# Mutating a nanobody against the PH domain of insulin receptor substrate 1

The target is the PH domain of insulin receptor substrate 1 from Drosophila ananassae.

Target sequence: GMVLSGYHKKLKTMKKKFFVLYEETSINQARLEYYDTEKKFLQRAEPKRVIYLKDCFNINRRLDTKHRFVIVLSSREGGFGIVLESENDLRKWLDKLLLLQR

Starting nanobody, numbered sequentially rather than by an antibody scheme: QVQLVESGGGMVQPGGSLRLSCAASGFTLSDFYDSWVRRAPGKGPEWVSTISPTGGLASYADSVKGRFTISRDNAKNTLYLQMNSLKPEDTALYYCARETDDPDDGWRRHWGQGTQVTVSS

Here is the predicted structure of the unmutated complex.
Amino acid sequence: GMVLSGYHKKLKTMKKKFFVLYEETSINQARLEYYDTEKKFLQRAEPKRVIYLKDCFNINRRLDTKHRFVIVLSSREGGFGIVLESENDLRKWLDKLLLLQR
Amino acid sequence: QVQLVESGGGMVQPGGSLRLSCAASGFTLSDFYDSWVRRAPGKGPEWVSTISPTGGLASYADSVKGRFTISRDNAKNTLYLQMNSLKPEDTALYYCARETDDPDDGWRRHWGQGTQVTVSS
Repeated sequence: GMVLSGYHKKLKTMKKKFFVLYEETSINQARLEYYDTEKKFLQRAEPKRVIYLKDCFNINRRLDTKHRFVIVLSSREGGFGIVLESENDLRKWLDKLLLLQR
Repeated sequence: QVQLVESGGGMVQPGGSLRLSCAASGFTLSDFYDSWVRRAPGKGPEWVSTISPTGGLASYADSVKGRFTISRDNAKNTLYLQMNSLKPEDTALYYCARETDDPDDGWRRHWGQGTQVTVSS
């Protein structure tokens, strides 16, 4: 089920989206989803994007951008980055992402 | 057509050094983030390092910090990885990779074919 949610910005566009992190269950894989808004999430709209953690070979803090609090999720085919508001937010999300990636 | 070609691999003893190169064609290195990723025998890909388009910022995996240095020469369209204090666990096929824009709000990754690094006594 859901283990974290909150507003963060997409690295490429800096647009704010509502992110939801799900842990693995017997019927669902661990994944990161985002929606335009929390309202859309609560209305059961389709997520704008779904990133399955099993498809990522690396999830890490990136220091090679102009933003200080960046997590990048990398797959063989590409990547996706999120910008968090603080060191504490980055630690919370990164620790959980790494835990669920296994 | 975009192409990435790695070179500079080989056999080296523990404690030794190697410098890997990646020649890019069809793109300029100044427009894209470039990375080194390695694959050890029997393992999946492991991210090693990424460098910004200008070369001004770089990131490293904890396992290589202080030993490896990523750099780029945009005039030559070439990416480098200087590897010092090599250890047996650094043995792997080393790939360079380039991130290009993806319309779906991320980036796509292009891969070279890899160059083998073997560290053994």

All structures and outcomes here come from computation, not from measurement.

## Y to H at position 33, T to Y at position 50

As far as predicted binding goes, this pair is detrimental relative to the starting design, our first baseline. Y33 in CDR1 lies against target D64 and hydrogen-bonds to its backbone, while T50 in CDR2 rests on target R62 and D64. The mutant cannot be placed reliably, so I can only suggest that histidine falls short of that backbone or that tyrosine crowds the site.

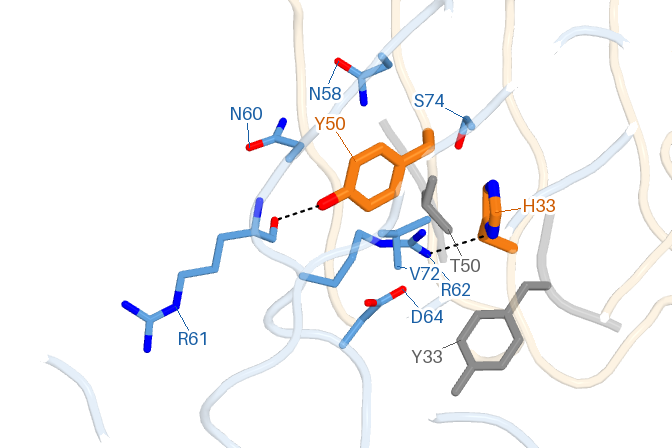
Y to H at position 33 and T to Y at position 50 near target R62 and D64, with old side chains gray, new ones orange and target residues blue. Only one of the repeated predictions is pictured each time, with dashes for its possible hydrogen bonds; the description keeps to bonds found in a majority of the models.

## T to Y at position 50

On its own, T to Y at position 50 would seem to leave predicted affinity lower. There is again no dependable pose, but a phenol ring is plausibly too bulky where threonine meets target R62 and D64. Whether the histidine also did harm remains open.

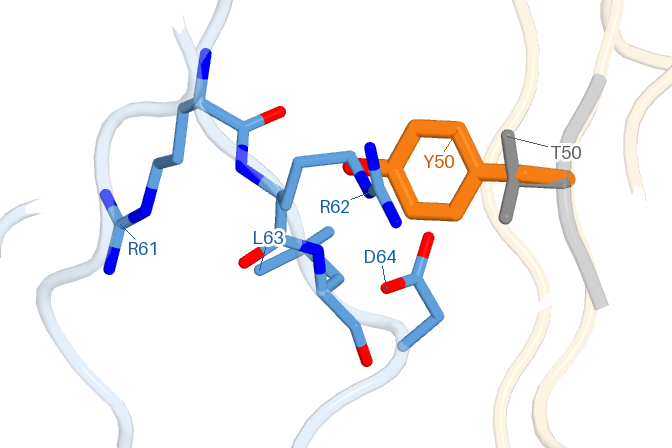
T to Y at position 50, overlaid on the baseline pose beside target R61 through D64.

## S to T at position 52, G to S at position 106

With these two mutations introduced, modelled affinity falls. Binder S52 only grazes target D64, and G106 in CDR3 sits at the edge of contact with target K12, R49 and G79. Such faint contacts do not explain the loss, and the mutant's placement is uncertain.

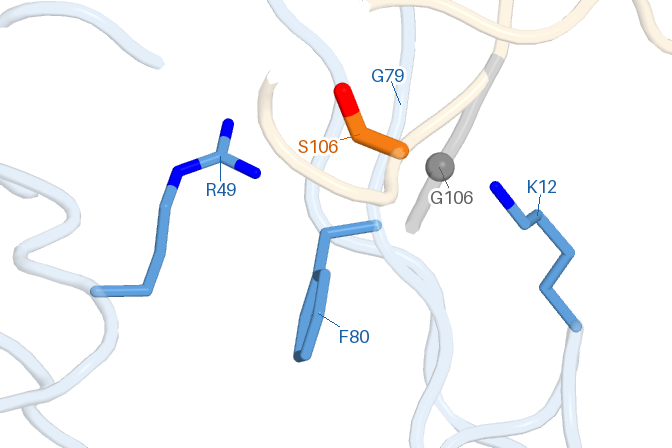
G to S at position 106, with target K12, R49, G79 and F80.

## S to R at position 59, R to Y at position 108

Set against the baseline, this mutant is a weaker predicted binder. Binder S59 hydrogen-bonds to target D64 and to the backbone of L63 and D64, whereas binder R108 hardly reaches target E77 and G78. A long arginine may be unable to reproduce serine's close-range bonds, but without a trustworthy pose I cannot divide the blame.

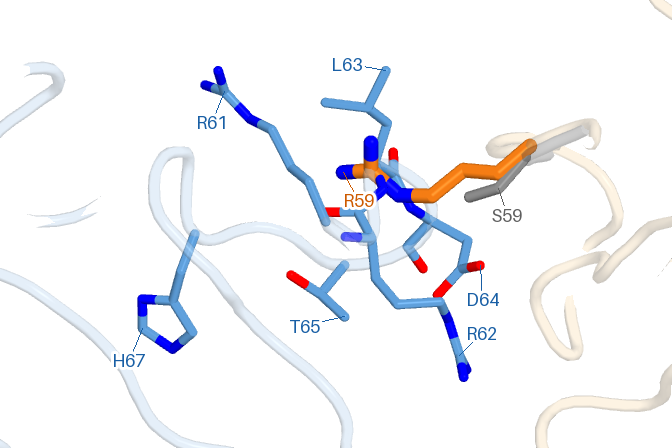
S to R at position 59, overlaid on the baseline pose near target L63, D64 and T65.

## W to Y at position 107, R to H at position 108

The binder bearing this pair is predicted to engage the target far less tightly than the baseline does. W107 in CDR3 covers a nonpolar patch of target L11, V72, G78, G79 and F80, and pairs backbone to backbone with G79. The mutant has no convincing pose. Burying a tyrosine hydroxyl there could be costly, though the histidine may contribute too.

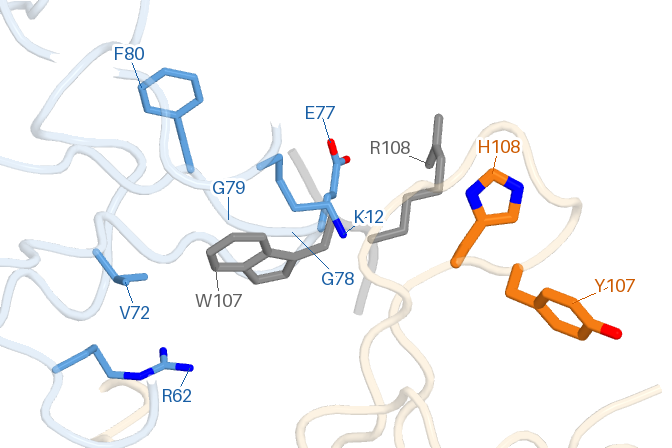
W to Y at position 107 and R to H at position 108, overlaid on the baseline pose by target V72 and E77 through F80.

## D to W at position 104, G to D at position 106

The computed verdict on this pair is unfavorable. Binder D104 bonds to target R49 through its backbone, which tryptophan could in principle also do. With the new contacts unresolved, my guess is that adding a large ring and removing a flexible glycine disturbs the shape of CDR3.

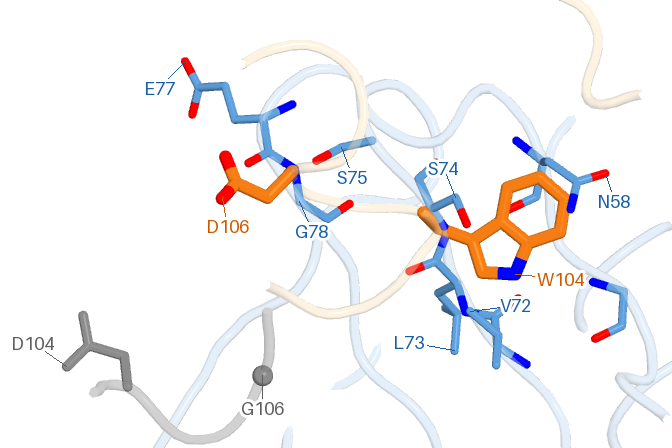
D to W at position 104 and G to D at position 106, overlaid on the baseline pose, with target N58, N60 and V72 through S75.

## A to N at position 58, D to Q at position 105

For predicted binding, these mutations are strongly detrimental. Binder A58 merely brushes target L63 and D64, but binder D105 forms a salt bridge with target K10. Losing that charge is a tempting explanation, yet neither mutation is isolated and the model settles on no clear pose, so the cause stays open.

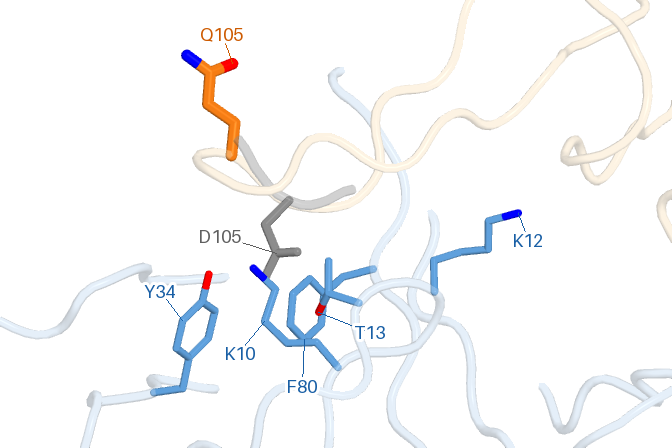
D to Q at position 105, with target K10, K12 and T13.

## S to T at position 59

Even S to T at position 59 appears to lower predicted affinity. Threonine keeps the hydroxyl but adds a branching methyl group, which may spoil the hydrogen bonds to target L63 and D64. The pose is too uncertain to confirm this, though a cramped site would also fit the arginine result.

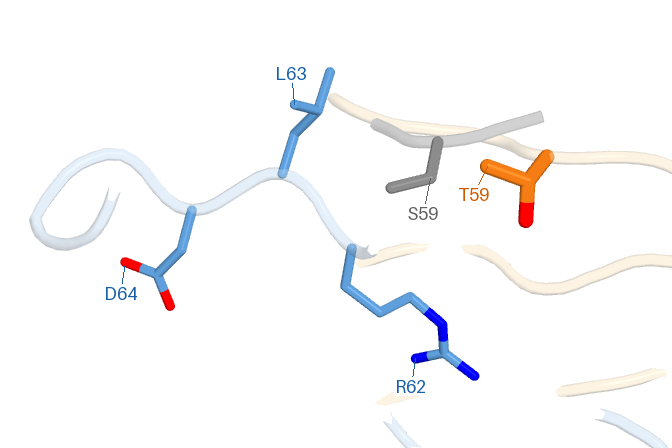
S to T at position 59, with target R62, L63 and D64.

## A to G at position 58, D to E at position 104

With this pair in place, computed affinity drops. Glycine may loosen CDR2, while glutamate keeps the charge of a residue that contacts target R49 only through its backbone. No reliable pose emerges, and the old contacts offer little explanation.

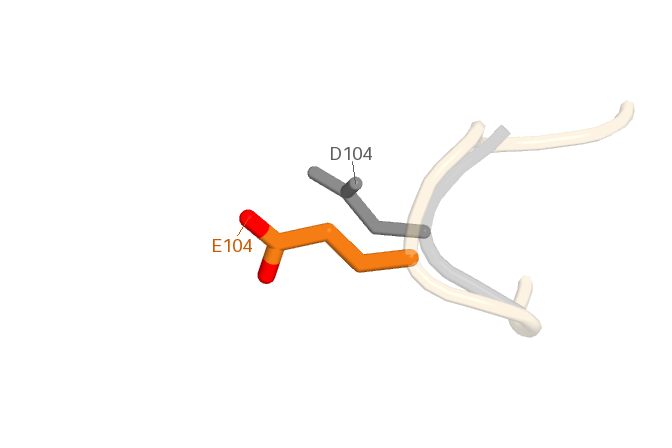
D to E at position 104, with no target residue near enough to draw.

## R to H at position 108

Compared with the baseline, this single mutant is expected to bind more weakly. Its pose is uncertain, and arginine's marginal contact with target E77 and G78 does not account for the loss. The drop was larger when tyrosine at 107 came along, suggesting that the tyrosine carries its own cost.

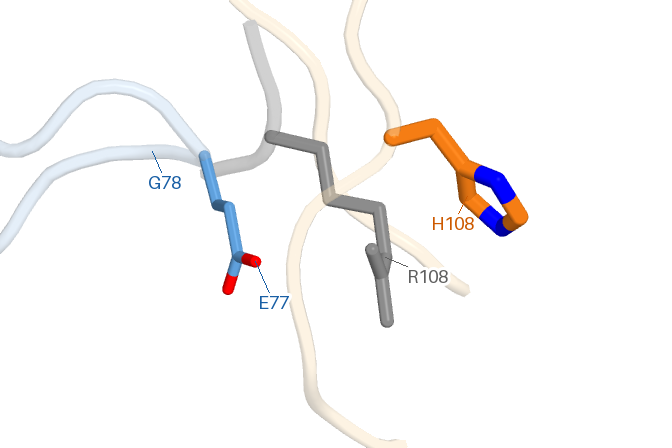
R to H at position 108, overlaid on the baseline pose beside target E77 and G78.

## R to L at position 109

The binder bearing leucine here is predicted to hold the target far more tightly, and it becomes the baseline. Arginine's hydrogen bonds to the backbone of target S75 and G78 are lost. Leucine keeps the packing against G78 and the backbone bond with E77, and adds contact with target F57. Since framework residues V37, P45 and W111 already surround that ring, leucine probably completes a hydrophobic cluster.

The rest of the interface adjusts. Binder W47 also reaches target F57, Y33 leans on target R62, and D105 gains a backbone bond to target K10. Binder T50 releases target R62 and D64, and L57 leaves target T65.

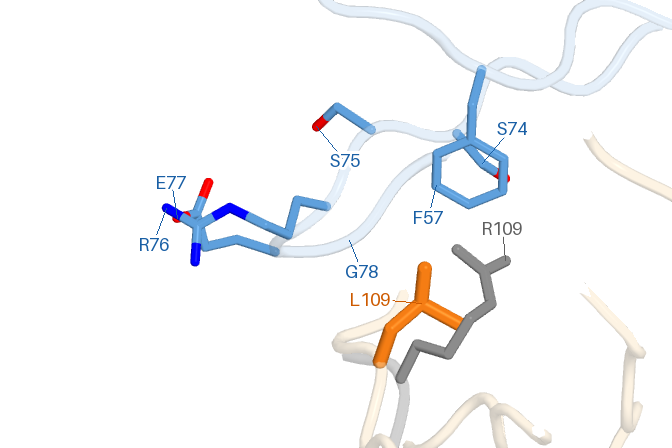
R to L at position 109, with target F57 and S74 through G78.

## L to S at position 109

The computed verdict on serine is strongly detrimental. The backbone bond with target E77 survives, but the packing against target F57 and G78 disappears. This argues that the value of leucine lies in its nonpolar side chain, and that simply removing arginine is not enough.

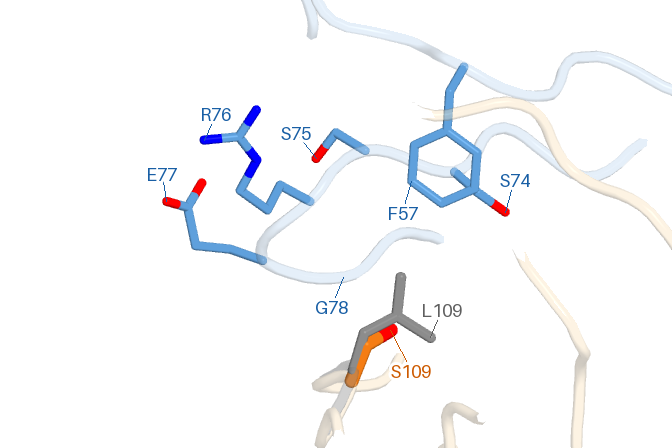
L to S at position 109, with target F57, E77 and G78.

## W to Q at position 107, L to W at position 109

As far as modelled binding goes, this pair is very damaging. Binder Q107 keeps the backbone bond with target G79 and adds a bond to the backbone of F80, but loses target V72, G78 and G81. Binder W109 touches target F57, S74 and G78, yet its backbone bond with E77 is gone, and binder P45 leaves F57. I suspect one residue is too polar and the other too large, though their effects cannot be separated.

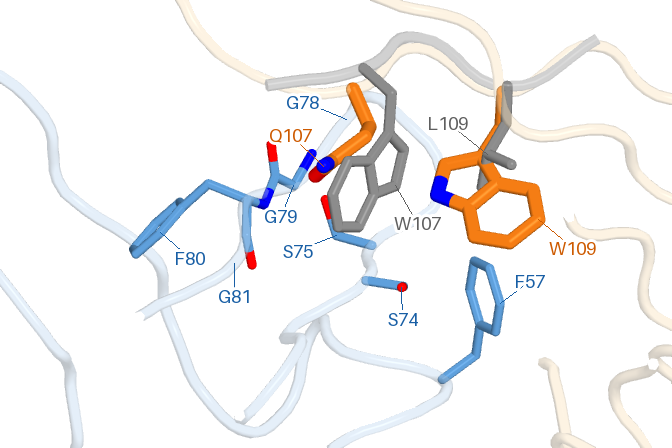
W to Q at position 107 and L to W at position 109, with target F57, S74 and G78 through G81.

## G to Q at position 106

It would seem that glutamine here leaves predicted affinity lower. Where glycine made almost no contact, glutamine lies against target R49 and hydrogen-bonds to it. However, binder W107 loses target G78, and L109 loses its backbone bond with target E77. The new contact apparently comes at the expense of how the neighboring loop residues sit.

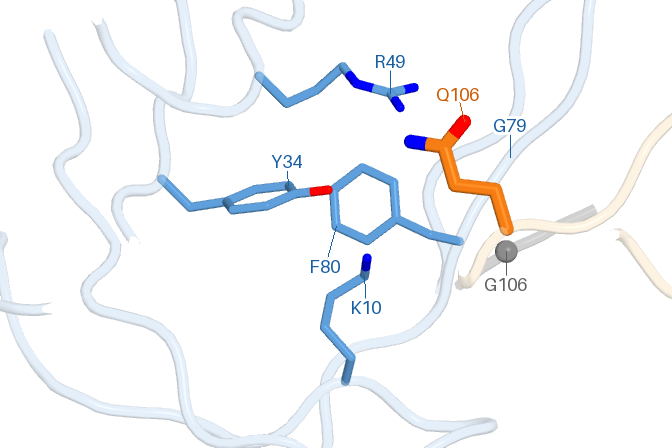
G to Q at position 106, with target K10, Y34, R49, G79 and F80.

## D to G at position 105, W to F at position 107

With these mutations introduced, predicted affinity rises, and both join L109 in the baseline. Glycine gives up aspartate's salt bridge with target K10 and its hydrogen bonds to K10 and T13. Phenylalanine retains target V72, G78, G79 and F80, including the backbone bond with G79, and trades G81 for S74. Binder Y33 also gains hydrogen bonds to target D64 and the backbone of L63. A compact, wholly nonpolar ring may suit this glycine-rich surface, although this mutant alone cannot assign the credit.

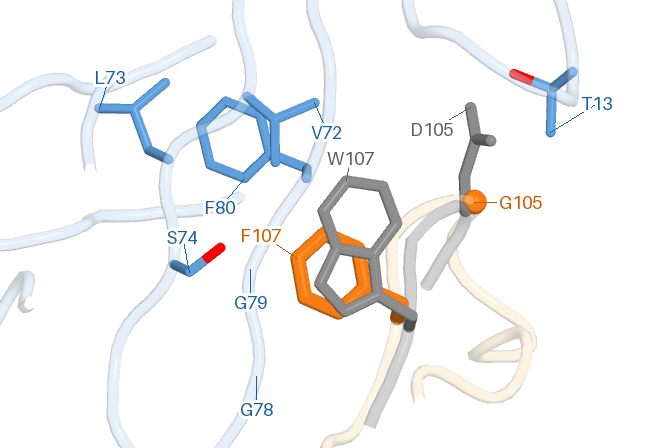
D to G at position 105 and W to F at position 107, with target T13, V72, S74 and G78 through F80.

## E to L at position 99, L to I at position 109

Set against the new baseline, this mutant is a much weaker predicted binder. Binder E99 forms a salt bridge with target R62, whereas leucine finds no stable partner. Binder Y33 and L57 both lose target L63, though Y33 now rests against target D64. Isoleucine preserves the contacts at 109 and adds packing against target E77, so the lost bridge is the more visible suspect, without clearing isoleucine.

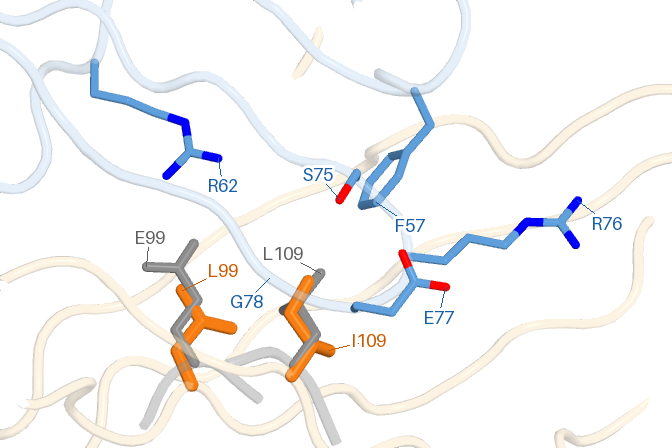
E to L at position 99 and L to I at position 109, with target F57, R62, E77 and G78.

## G to D at position 105

With aspartate restored, the binder is predicted to engage the target about as tightly as the baseline, which keeps its glycine. The salt bridge to target K10 and the contacts with T13 return, while binder Y33 loses its bond to target D64 and D104 its backbone bond to K10. These changes may offset each other. Because either residue serves at 105, the earlier gain most likely belongs to F107.

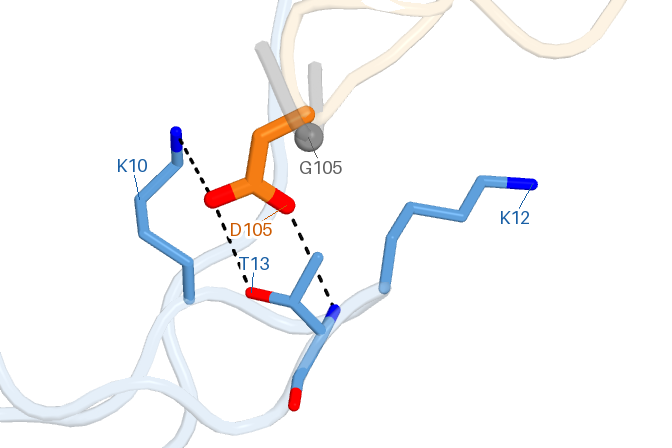
G to D at position 105, with target K10, K12 and T13.

## E to P at position 99

The computed verdict on proline is detrimental. Position 99 again loses its salt bridge with target R62. Binder D31 takes up that arginine and F32 reaches target K12, but Y33 and L57 lose target L63, and P45 leaves target F57. The substitute bridge seems not to compensate, and proline may also strain the loop.

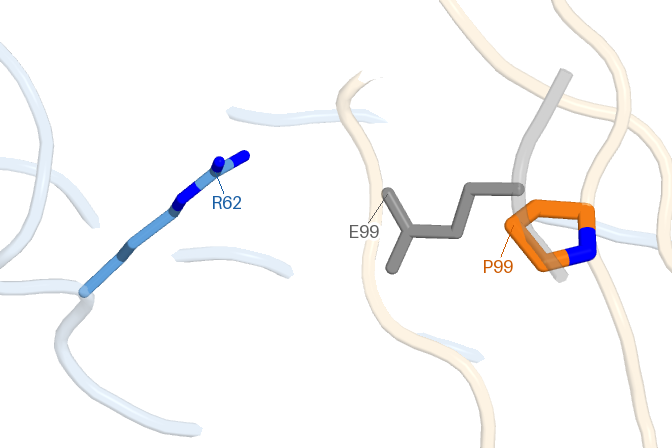
E to P at position 99, with target R62.

## What this target wants from a binder

The best design carries D to G at position 105, W to F at position 107 and R to L at position 109. Its interface is confidently modelled, and its predicted binding is far better than that of the start.

Final sequence: QVQLVESGGGMVQPGGSLRLSCAASGFTLSDFYDSWVRRAPGKGPEWVSTISPTGGLASYADSVKGRFTISRDNAKNTLYLQMNSLKPEDTALYYCARETDDPDGGFRLHWGQGTQVTVSS

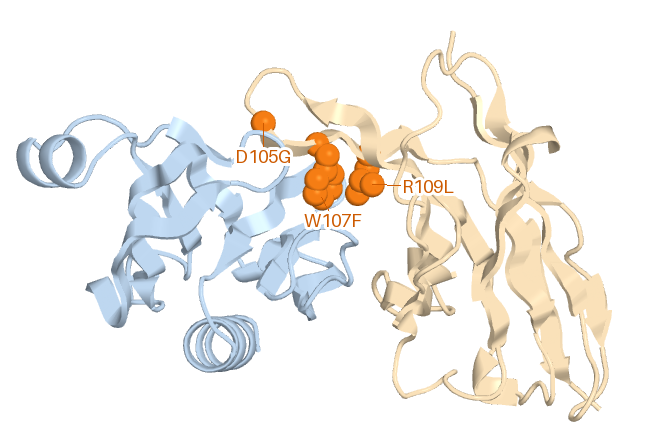
The final complex, with the target pale blue, the binder pale orange and side chains that differ from the start as orange spheres.

Above all, the predictions favor nonpolar cover for target F57, supplied by leucine at binder position 109 together with framework V37, P45, W47 and W111. At 107 they favor an aromatic ring over target V72 and G78 through F80, preferably phenylalanine. Both CDR3 positions also bond to the target's backbone, at E77 and G79 respectively.

Around this core, the favored design keeps binder E99 against target R62, with Y33 and L57 along the target loop from R62 to T65. Binder D101 pairs with target K12, though no mutant tests it. Position 105 accepts glycine or aspartate, so its salt bridge appears optional.

The predictions discourage serine or arginine at 109 and glutamine at 106. With less certainty, they also discourage tyrosine or glutamine at 107 and removing the acid at 99. In the starting design, larger residues at 50 and 59 and histidine at 108 fare poorly as well. An added contact seems worth having only if the core packing and backbone bonds survive it.